A tryptophan in a glycine-rich loop marked this site on the target, the methylated-DNA--[protein]-cysteine S-methyltransferase of Porphyromonas. A 94-residue minibinder lay against it with helices 1 and 3. Structures came from models and binding effects were predicted from them; nothing was measured.

Target: MNQKRHRQEIWKTSFGYMIPTFDGDTIISLSVSEYVTIWIRERIIPKSDSFILSLIHESPIPKTANLPGTPFMHKVWSALLEIPLGETRSYSDIAERAGHPKAVRATGTAIGRNPIAFLIPCHRVLAKDGSIGGFAWGVRIKRKILKWEKEMSKQTEK

Starting design: SEEEALERVSQIAYFLTIRLIERFPIYGDVSEEQSRRMRAAIRVLRFLIRRYERLIDESGDDPDHVDELSSHRRNLENLEYYLREAERRRRERQ

A model of the two together, with the target as the first chain:
Amino acid sequence: MNQKRHRQEIWKTSFGYMIPTFDGDTIISLSVSEYVTIWIRERIIPKSDSFILSLIHESPIPKTANLPGTPFMHKVWSALLEIPLGETRSYSDIAERAGHPKAVRATGTAIGRNPIAFLIPCHRVLAKDGSIGGFAWGVRIKRKILKWEKEMSKQTEK
Amino acid sequence: SEEEALERVSQIAYFLTIRLIERFPIYGDVSEEQSRRMRAAIRVLRFLIRRYERLIDESGDDPDHVDELSSHRRNLENLEYYLREAERRRRERQ
Repeated sequence: MNQKRHRQEIWKTSFGYMIPTFDGDTIISLSVSEYVTIWIRERIIPKSDSFILSLIHESPIPKTANLPGTPFMHKVWSALLEIPLGETRSYSDIAERAGHPKAVRATGTAIGRNPIAFLIPCHRVLAKDGSIGGFAWGVRIKRKILKWEKEMSKQTEK
Repeated sequence: SEEEALERVSQIAYFLTIRLIERFPIYGDVSEEQSRRMRAAIRVLRFLIRRYERLIDESGDDPDHVDELSSHRRNLENLEYYLREAERRRRERQ
């Protein structure tokens, strides 16, 4: 009958666009994009690097157990959250950390079903040989985020 | 160029997928209109997958092309999963 309409914003960042969906102050969904087009009618709000770094620290998202998904997906997303800013892991590292070291393909699928890009850092997972791997929002934006995080980690290590 | 055109269609497909996911409430039901849009996105993804497969076959294993193909394949699998889940939930309410 009355569908609850969650607030959505479009943020312009130094690496691209972020499109969070809020329930109150909690981000319940987040997408990233290299582009927005004339089809976007929402106001684009610029966000500084310092704002985005604060967002990563606060991480205002539901507990992974409360996100839609299987118990296995929740374990994978919890493992992703352990990867520090500026670091990366392999798909097999995440499978092992999620408690299912032989389930590397299924881990990749779970990573791709992450509802909250960036804050649940699926972009921090690379192929074992160091190649970028796939990304649900495109390889180019994944590469831009990783470059941005490497730059930010140098600034925050002091 | 043909590669530039394919890359542009890929970016449009990523954007359409974003708009579809944001309008498909992960926490709620999928309307008939949303289902139609999901099926249209699936068709676009299948088109992109075929074009990237051909590009790789004809021009070799450029890592960026291989990774884009992997992304589109995973997105297709996910949209098909979400569509099946939406149909399952609809049946359980009847």

The first variant paired p.Tyr14Ile with p.Glu22Thr in helix 1. Tyr14 had packed on the target's Trp137 and Gly138, and Glu22 had hydrogen-bonded to its Thr21, Ser29 and Ser31. Predicted affinity stayed about level, and the starting design was kept. Ile14 still met Trp137, and Thr22 bonded to the target's Gln8, perhaps offsetting the lost bonds.

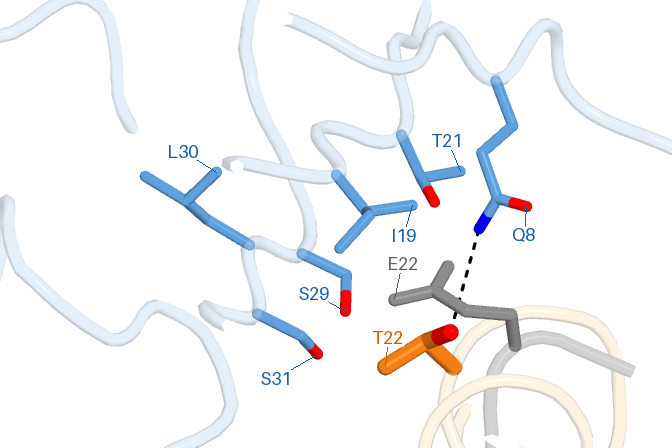
Position 22 in p.Glu22Thr near the target's Gln8, Thr21, Ser29 and Ser31, with the old side chain gray, the new one orange and target residues blue. Here and below, any dashes link polar atoms that lie close in one sampled model; only those that persist from model to model count as bonds in the text.

Next, p.Tyr14Trp came with p.Asp67Ile, which replaced a helix 3 aspartate lying against the target's Ile132, Gly133 and Val139. The pair was predicted to weaken binding greatly and was dropped. No reliable complex emerged, so neither edit could be singled out.

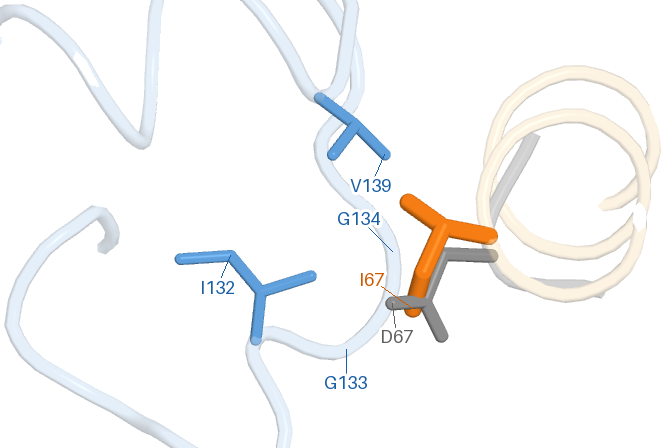
The p.Asp67Ile edit, overlaid on the earlier pose, by the target's Ile132, Gly133 and Val139.

In p.Phe15Val with p.Ser71Asp, the old ring had rested on the target's Val36, Thr37 and Ile40, and the serine had bonded to its Phe135 backbone. This pair sharply impaired modelled binding and left the binder's placement uncertain. Valine may have been too small, or aspartate unable to donate serine's hydrogen bond.

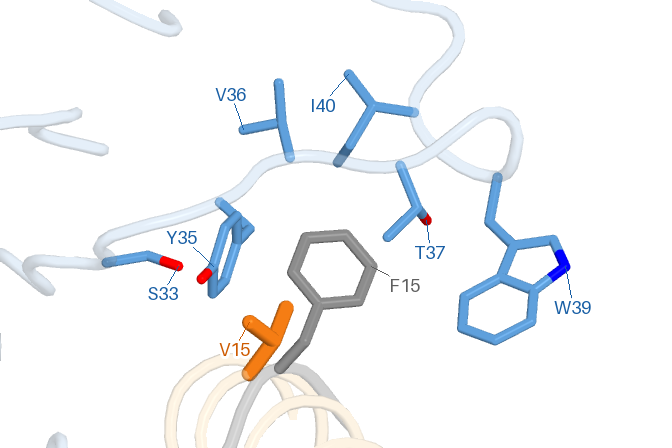
The p.Phe15Val edit, overlaid on the earlier pose, by the target's Val36, Thr37 and Ile40.

The edits p.Arg19Lys and p.Ile26Val altered a salt bridge to the target's Glu42 and packing on its Pro68 and Pro115. Expected affinity hardly moved, and neither was kept. Lys19 found no lasting partner and Val26 only grazed the target, suggesting that the old contacts contributed little.

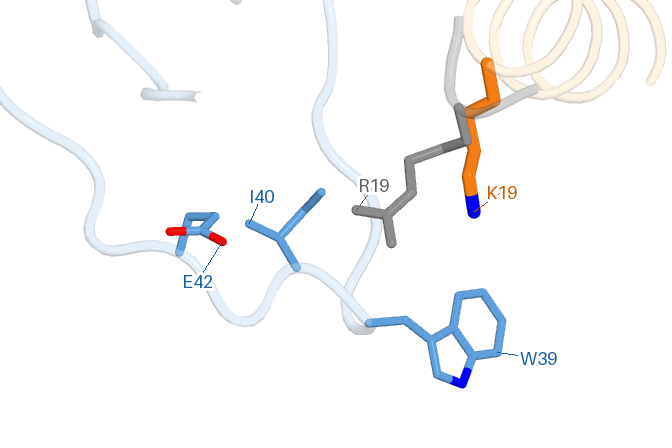
The p.Arg19Lys edit near the target's Trp39, Ile40 and Glu42.

Then came p.Gln11Arg and p.Glu77Asp. Gln11 had packed on the target's Tyr35, while Glu77 merely brushed its Arg113. The variant was predicted to strengthen binding and became the best design so far. Asp77 formed a salt bridge with Arg113, and the binder's Arg74 gained a bond to the target's Tyr91. These may have outweighed the loss of the Glu42 bridge and the approach of Arg11, still on Tyr35, to the target's like-charged Arg140.

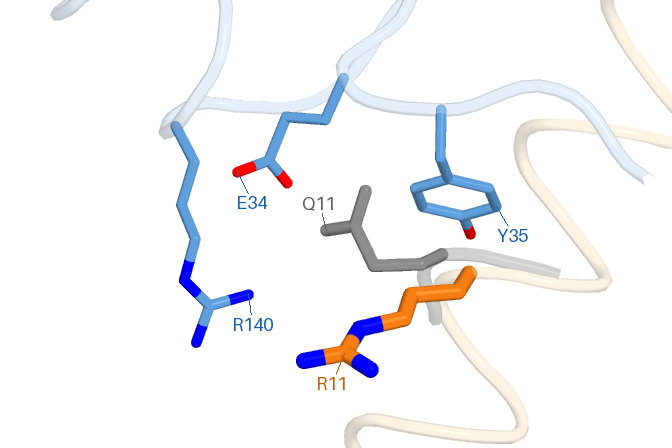
The p.Gln11Arg edit near the target's Glu34, Tyr35 and Arg140.

On that background, p.Tyr14Ile was combined with p.Arg23Tyr. Tyr14 had covered the target's Ala136, Trp137 and Gly138, and Arg23 had skimmed its Gln3. The pair impaired computed binding and was set aside. Tyr23 made little contact, and Ile14 retained only Trp137. Reduced loop coverage may have mattered, although isoleucine had been tolerated in the first variant.

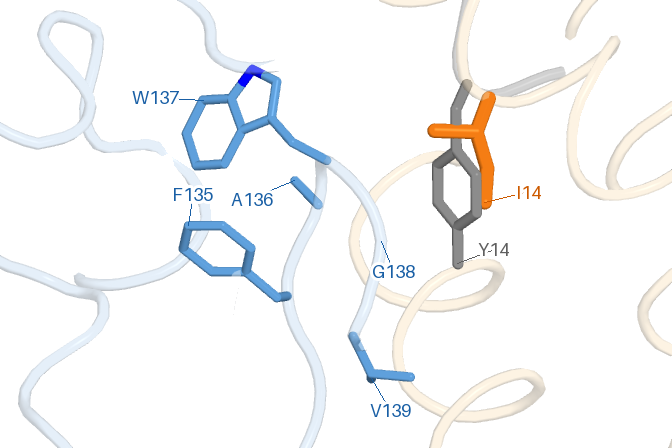
The p.Tyr14Ile edit beside the target's Ala136, Trp137 and Gly138.

With p.Ile18Glu and p.Phe24Leu, the isoleucine had packed on the target's Trp137, whereas the phenylalanine had lacked a regular partner. Predicted affinity fell steeply, and the complex could not be modelled with confidence. Burying a carboxylate against the indole was a plausible cost.

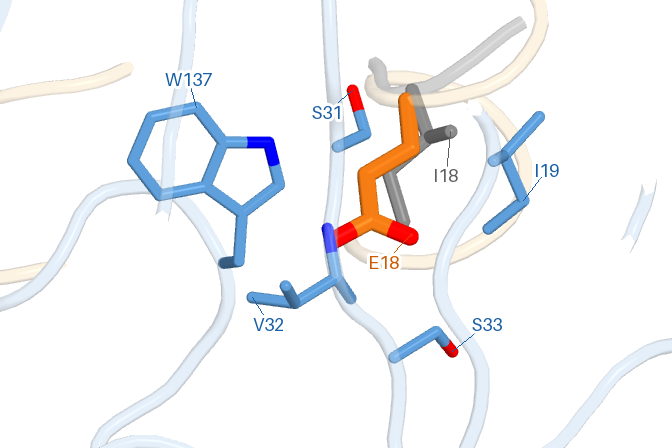
The p.Ile18Glu edit, overlaid on the earlier pose, by the target's Ser31 and Trp137.

The edits p.Tyr14Glu and p.Asp64Glu replaced the ring on the target's Trp137 loop and lengthened the acid paired with its Arg143. They were predicted to weaken binding severely, with no dependable pose. Trading aromatic packing for charge seemed the likelier cause, though it was not isolated.

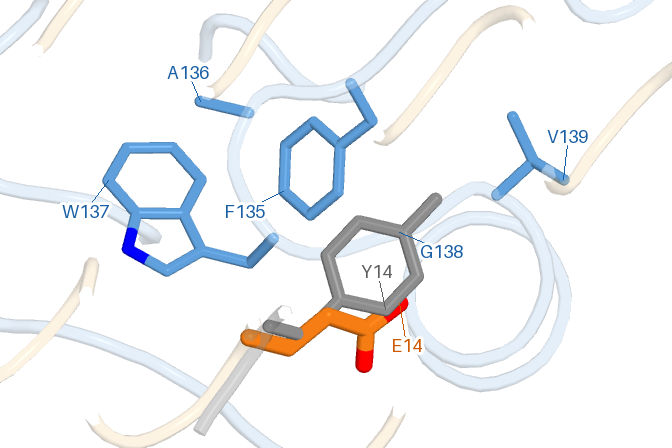
The p.Tyr14Glu edit beside the target's Ala136, Trp137 and Gly138.

Another variant joined p.Glu7Lys to p.Asp77Glu. Glu7 had by then lost its original bridge to the target's Arg140, while Asp77 bridged to its Arg113. The pair badly impaired predicted binding and gave no trustworthy structure. Lysine may have repelled Arg140, and the longer acid may have fitted Arg113 poorly.

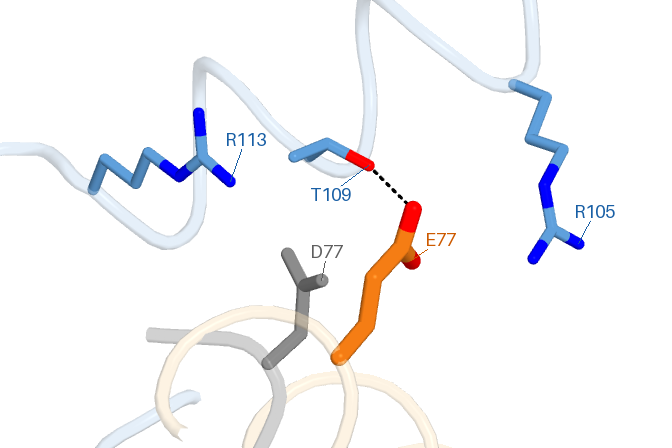
The p.Asp77Glu edit near the target's Arg105, Thr109 and Arg113.

The unpartnered Glu7 changed again in p.Glu7Asp, alongside p.Ile18Ala at the contact with the target's Trp137. Computed affinity rose, making this the best design so far. Asp7 bridged to the target's Arg140, and the binder's Arg11 to the target's Glu34, while Ala18 only lightly met Trp137 and Ser31. The new charge pairs probably helped, and position 18 evidently did not need bulk.

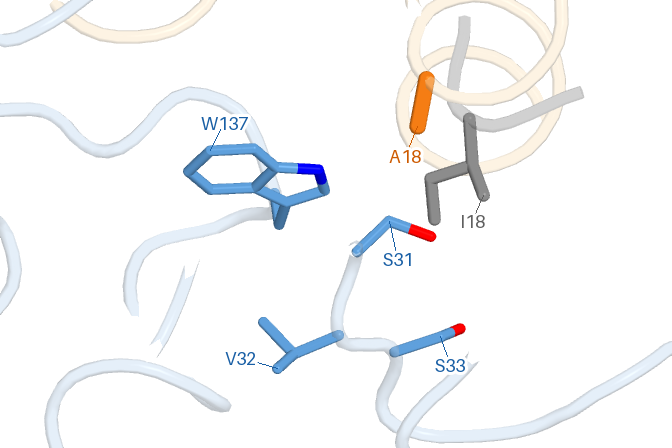
The p.Ile18Ala edit near the target's Ser31 and Trp137.

In p.Arg19Asp with p.Tyr27Leu, the arginine had bonded to the target's Gln8 and the tyrosine had grazed its Gln3. The variant was predicted to weaken binding greatly and was discarded. Neither new residue held a contact, and the binder's Arg11, Phe15 and Ile26 lost some packing. Since lysine had been tolerated at 19, charge reversal may have unsettled helix 1.

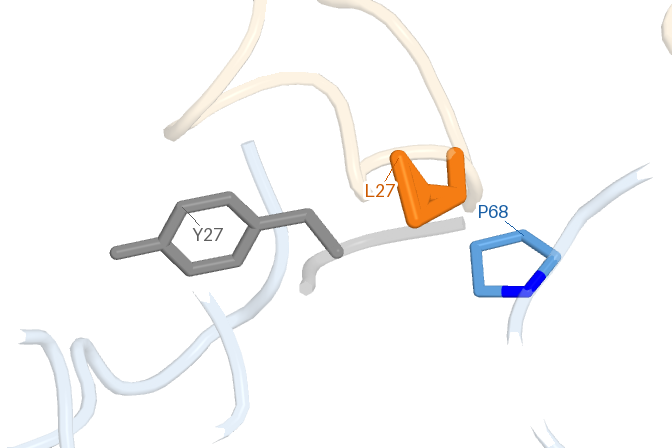
The p.Tyr27Leu edit near the target's Pro68, with the old binder overlaid on the new pose.

Both p.Asp67His and p.Tyr81Arg lay in helix 3. Asp67 had bonded to the target's Gly133 backbone and bridged to its Arg143, and Tyr81 had packed on its Arg113. Together they strongly impaired modelled binding, leaving the pose unresolved. Removing an acid and adding a base probably suited this arginine-rich surface poorly.

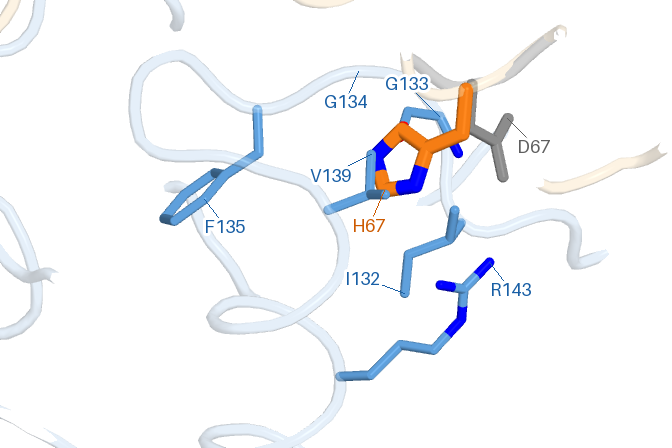
The p.Asp67His edit, overlaid on the earlier pose, by the target's Gly133, Val139 and Arg143.

The edits p.Pro25Leu and p.Arg74Gln replaced a proline packed on the target's Pro68 and the arginine bonded to its Tyr91. Predicted affinity rose substantially, and this became the best design so far. Leu25 stayed on Pro68, Gln74 just reached the target's Phe135, and the binder's Ile12 and Phe15 gained packing on the target's Tyr35. Leucine may have steadied helix 1, or shedding a positive charge may have eased repulsion; the effects were not separated.

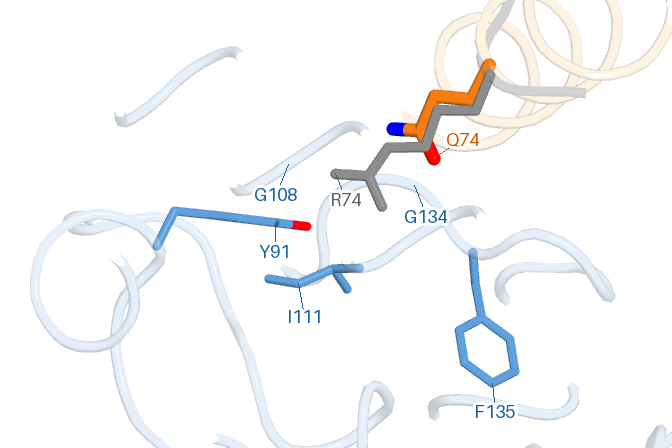
The p.Arg74Gln edit near the target's Tyr91 and Phe135.

Next were p.Glu22Leu and p.Tyr81Lys. Glu22 had bonded to the target's Gln8, Thr21 and Ser29, and Tyr81 had rested on its Arg113. The pair was predicted to weaken binding markedly and was not kept. Leu22 could not form those bonds, and Lys81 still packed on Arg113 but brought a like charge. Either could have been costly.

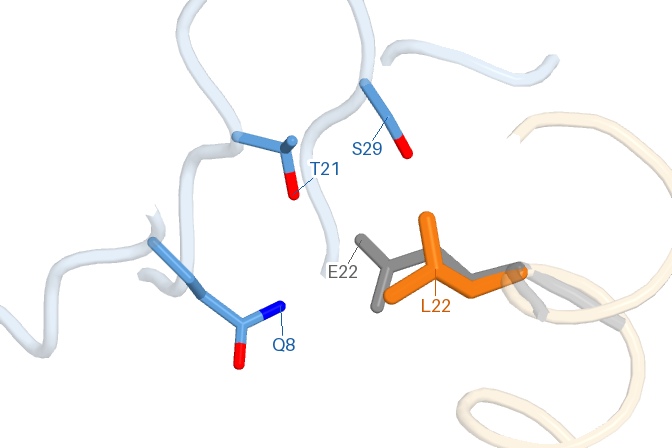
The p.Glu22Leu edit near the target's Gln8, Thr21 and Ser29.

The edits p.Tyr14Trp and p.Glu22Val revisited the contacts with the target's Trp137 loop and its polar patch around Thr21. They greatly impaired expected binding. Trp14 kept Trp137 and Gly138 but lost Ala136, and Val22 made only glancing contact. Similarly shaped threonine had been tolerated earlier, hinting that position 22 needed a polar group.

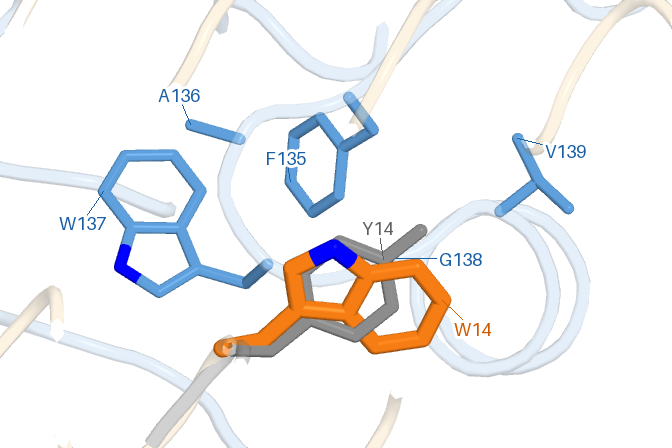
The p.Tyr14Trp edit beside the target's Ala136, Trp137 and Gly138.

In p.Asp7Glu with p.Asn78Asp, the aspartate had bridged to the target's Arg140, and the asparagine had bonded to its Arg113 and Gly112 backbone. Predicted affinity fell sharply, and no credible pose remained. Glutamate at 7 had been compatible with earlier complexes, so suspicion fell on Asp78, which lacked an amide to donate to the backbone.

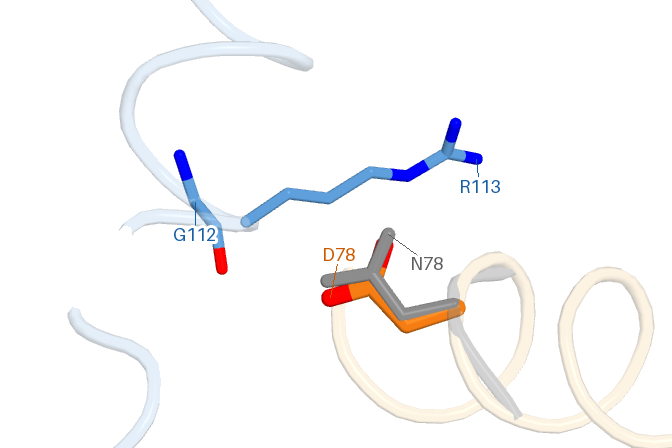
The p.Asn78Asp edit, overlaid on the earlier pose, by the target's Gly112 and Arg113.

The best design overall carried p.Glu7Asp, p.Gln11Arg, p.Ile18Ala, p.Pro25Leu, p.Arg74Gln and p.Glu77Asp. It was predicted to bind far better than the start, with a confidently modelled interface.

Final design: SEEEALDRVSRIAYFLTARLIERFLIYGDVSEEQSRRMRAAIRVLRFLIRRYERLIDESGDDPDHVDELSSHRQNLDNLEYYLREAERRRRERQ

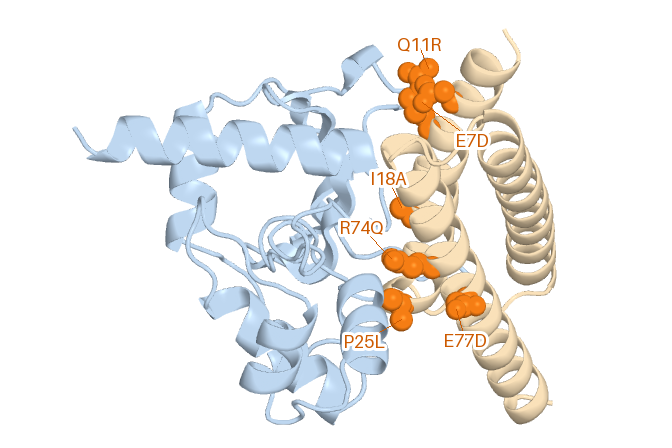
The final complex, with the target pale blue, the binder pale orange and side chains that differ from the start as orange spheres.

Although every edit was tested in a pair, the predictions favored a consistent pattern. The binder's Asp7 faced the target's Arg140, and Asp64 and Asp67 its Arg143; Asp77 was also favored, though its bridge to Arg113 did not persist in the final model. Aromatic binder residues supplied packing: Tyr14 on the Trp137 loop, Phe15 around Tyr35 and Val36, and Tyr81 on Arg113. Position 22 suited a hydrogen-bonding side chain, while neutral Ser71, Asn75 and Asn78 engaged the target's backbone. The favored combinations also included Arg11 by the target's Glu34, a small residue at 18, leucine at 25 and glutamine at 74. The predictions argued against positive charge at binder positions 7 and 81, acids at 14, 18, 19, 71 and 78, and a hydrophobic side chain at 22.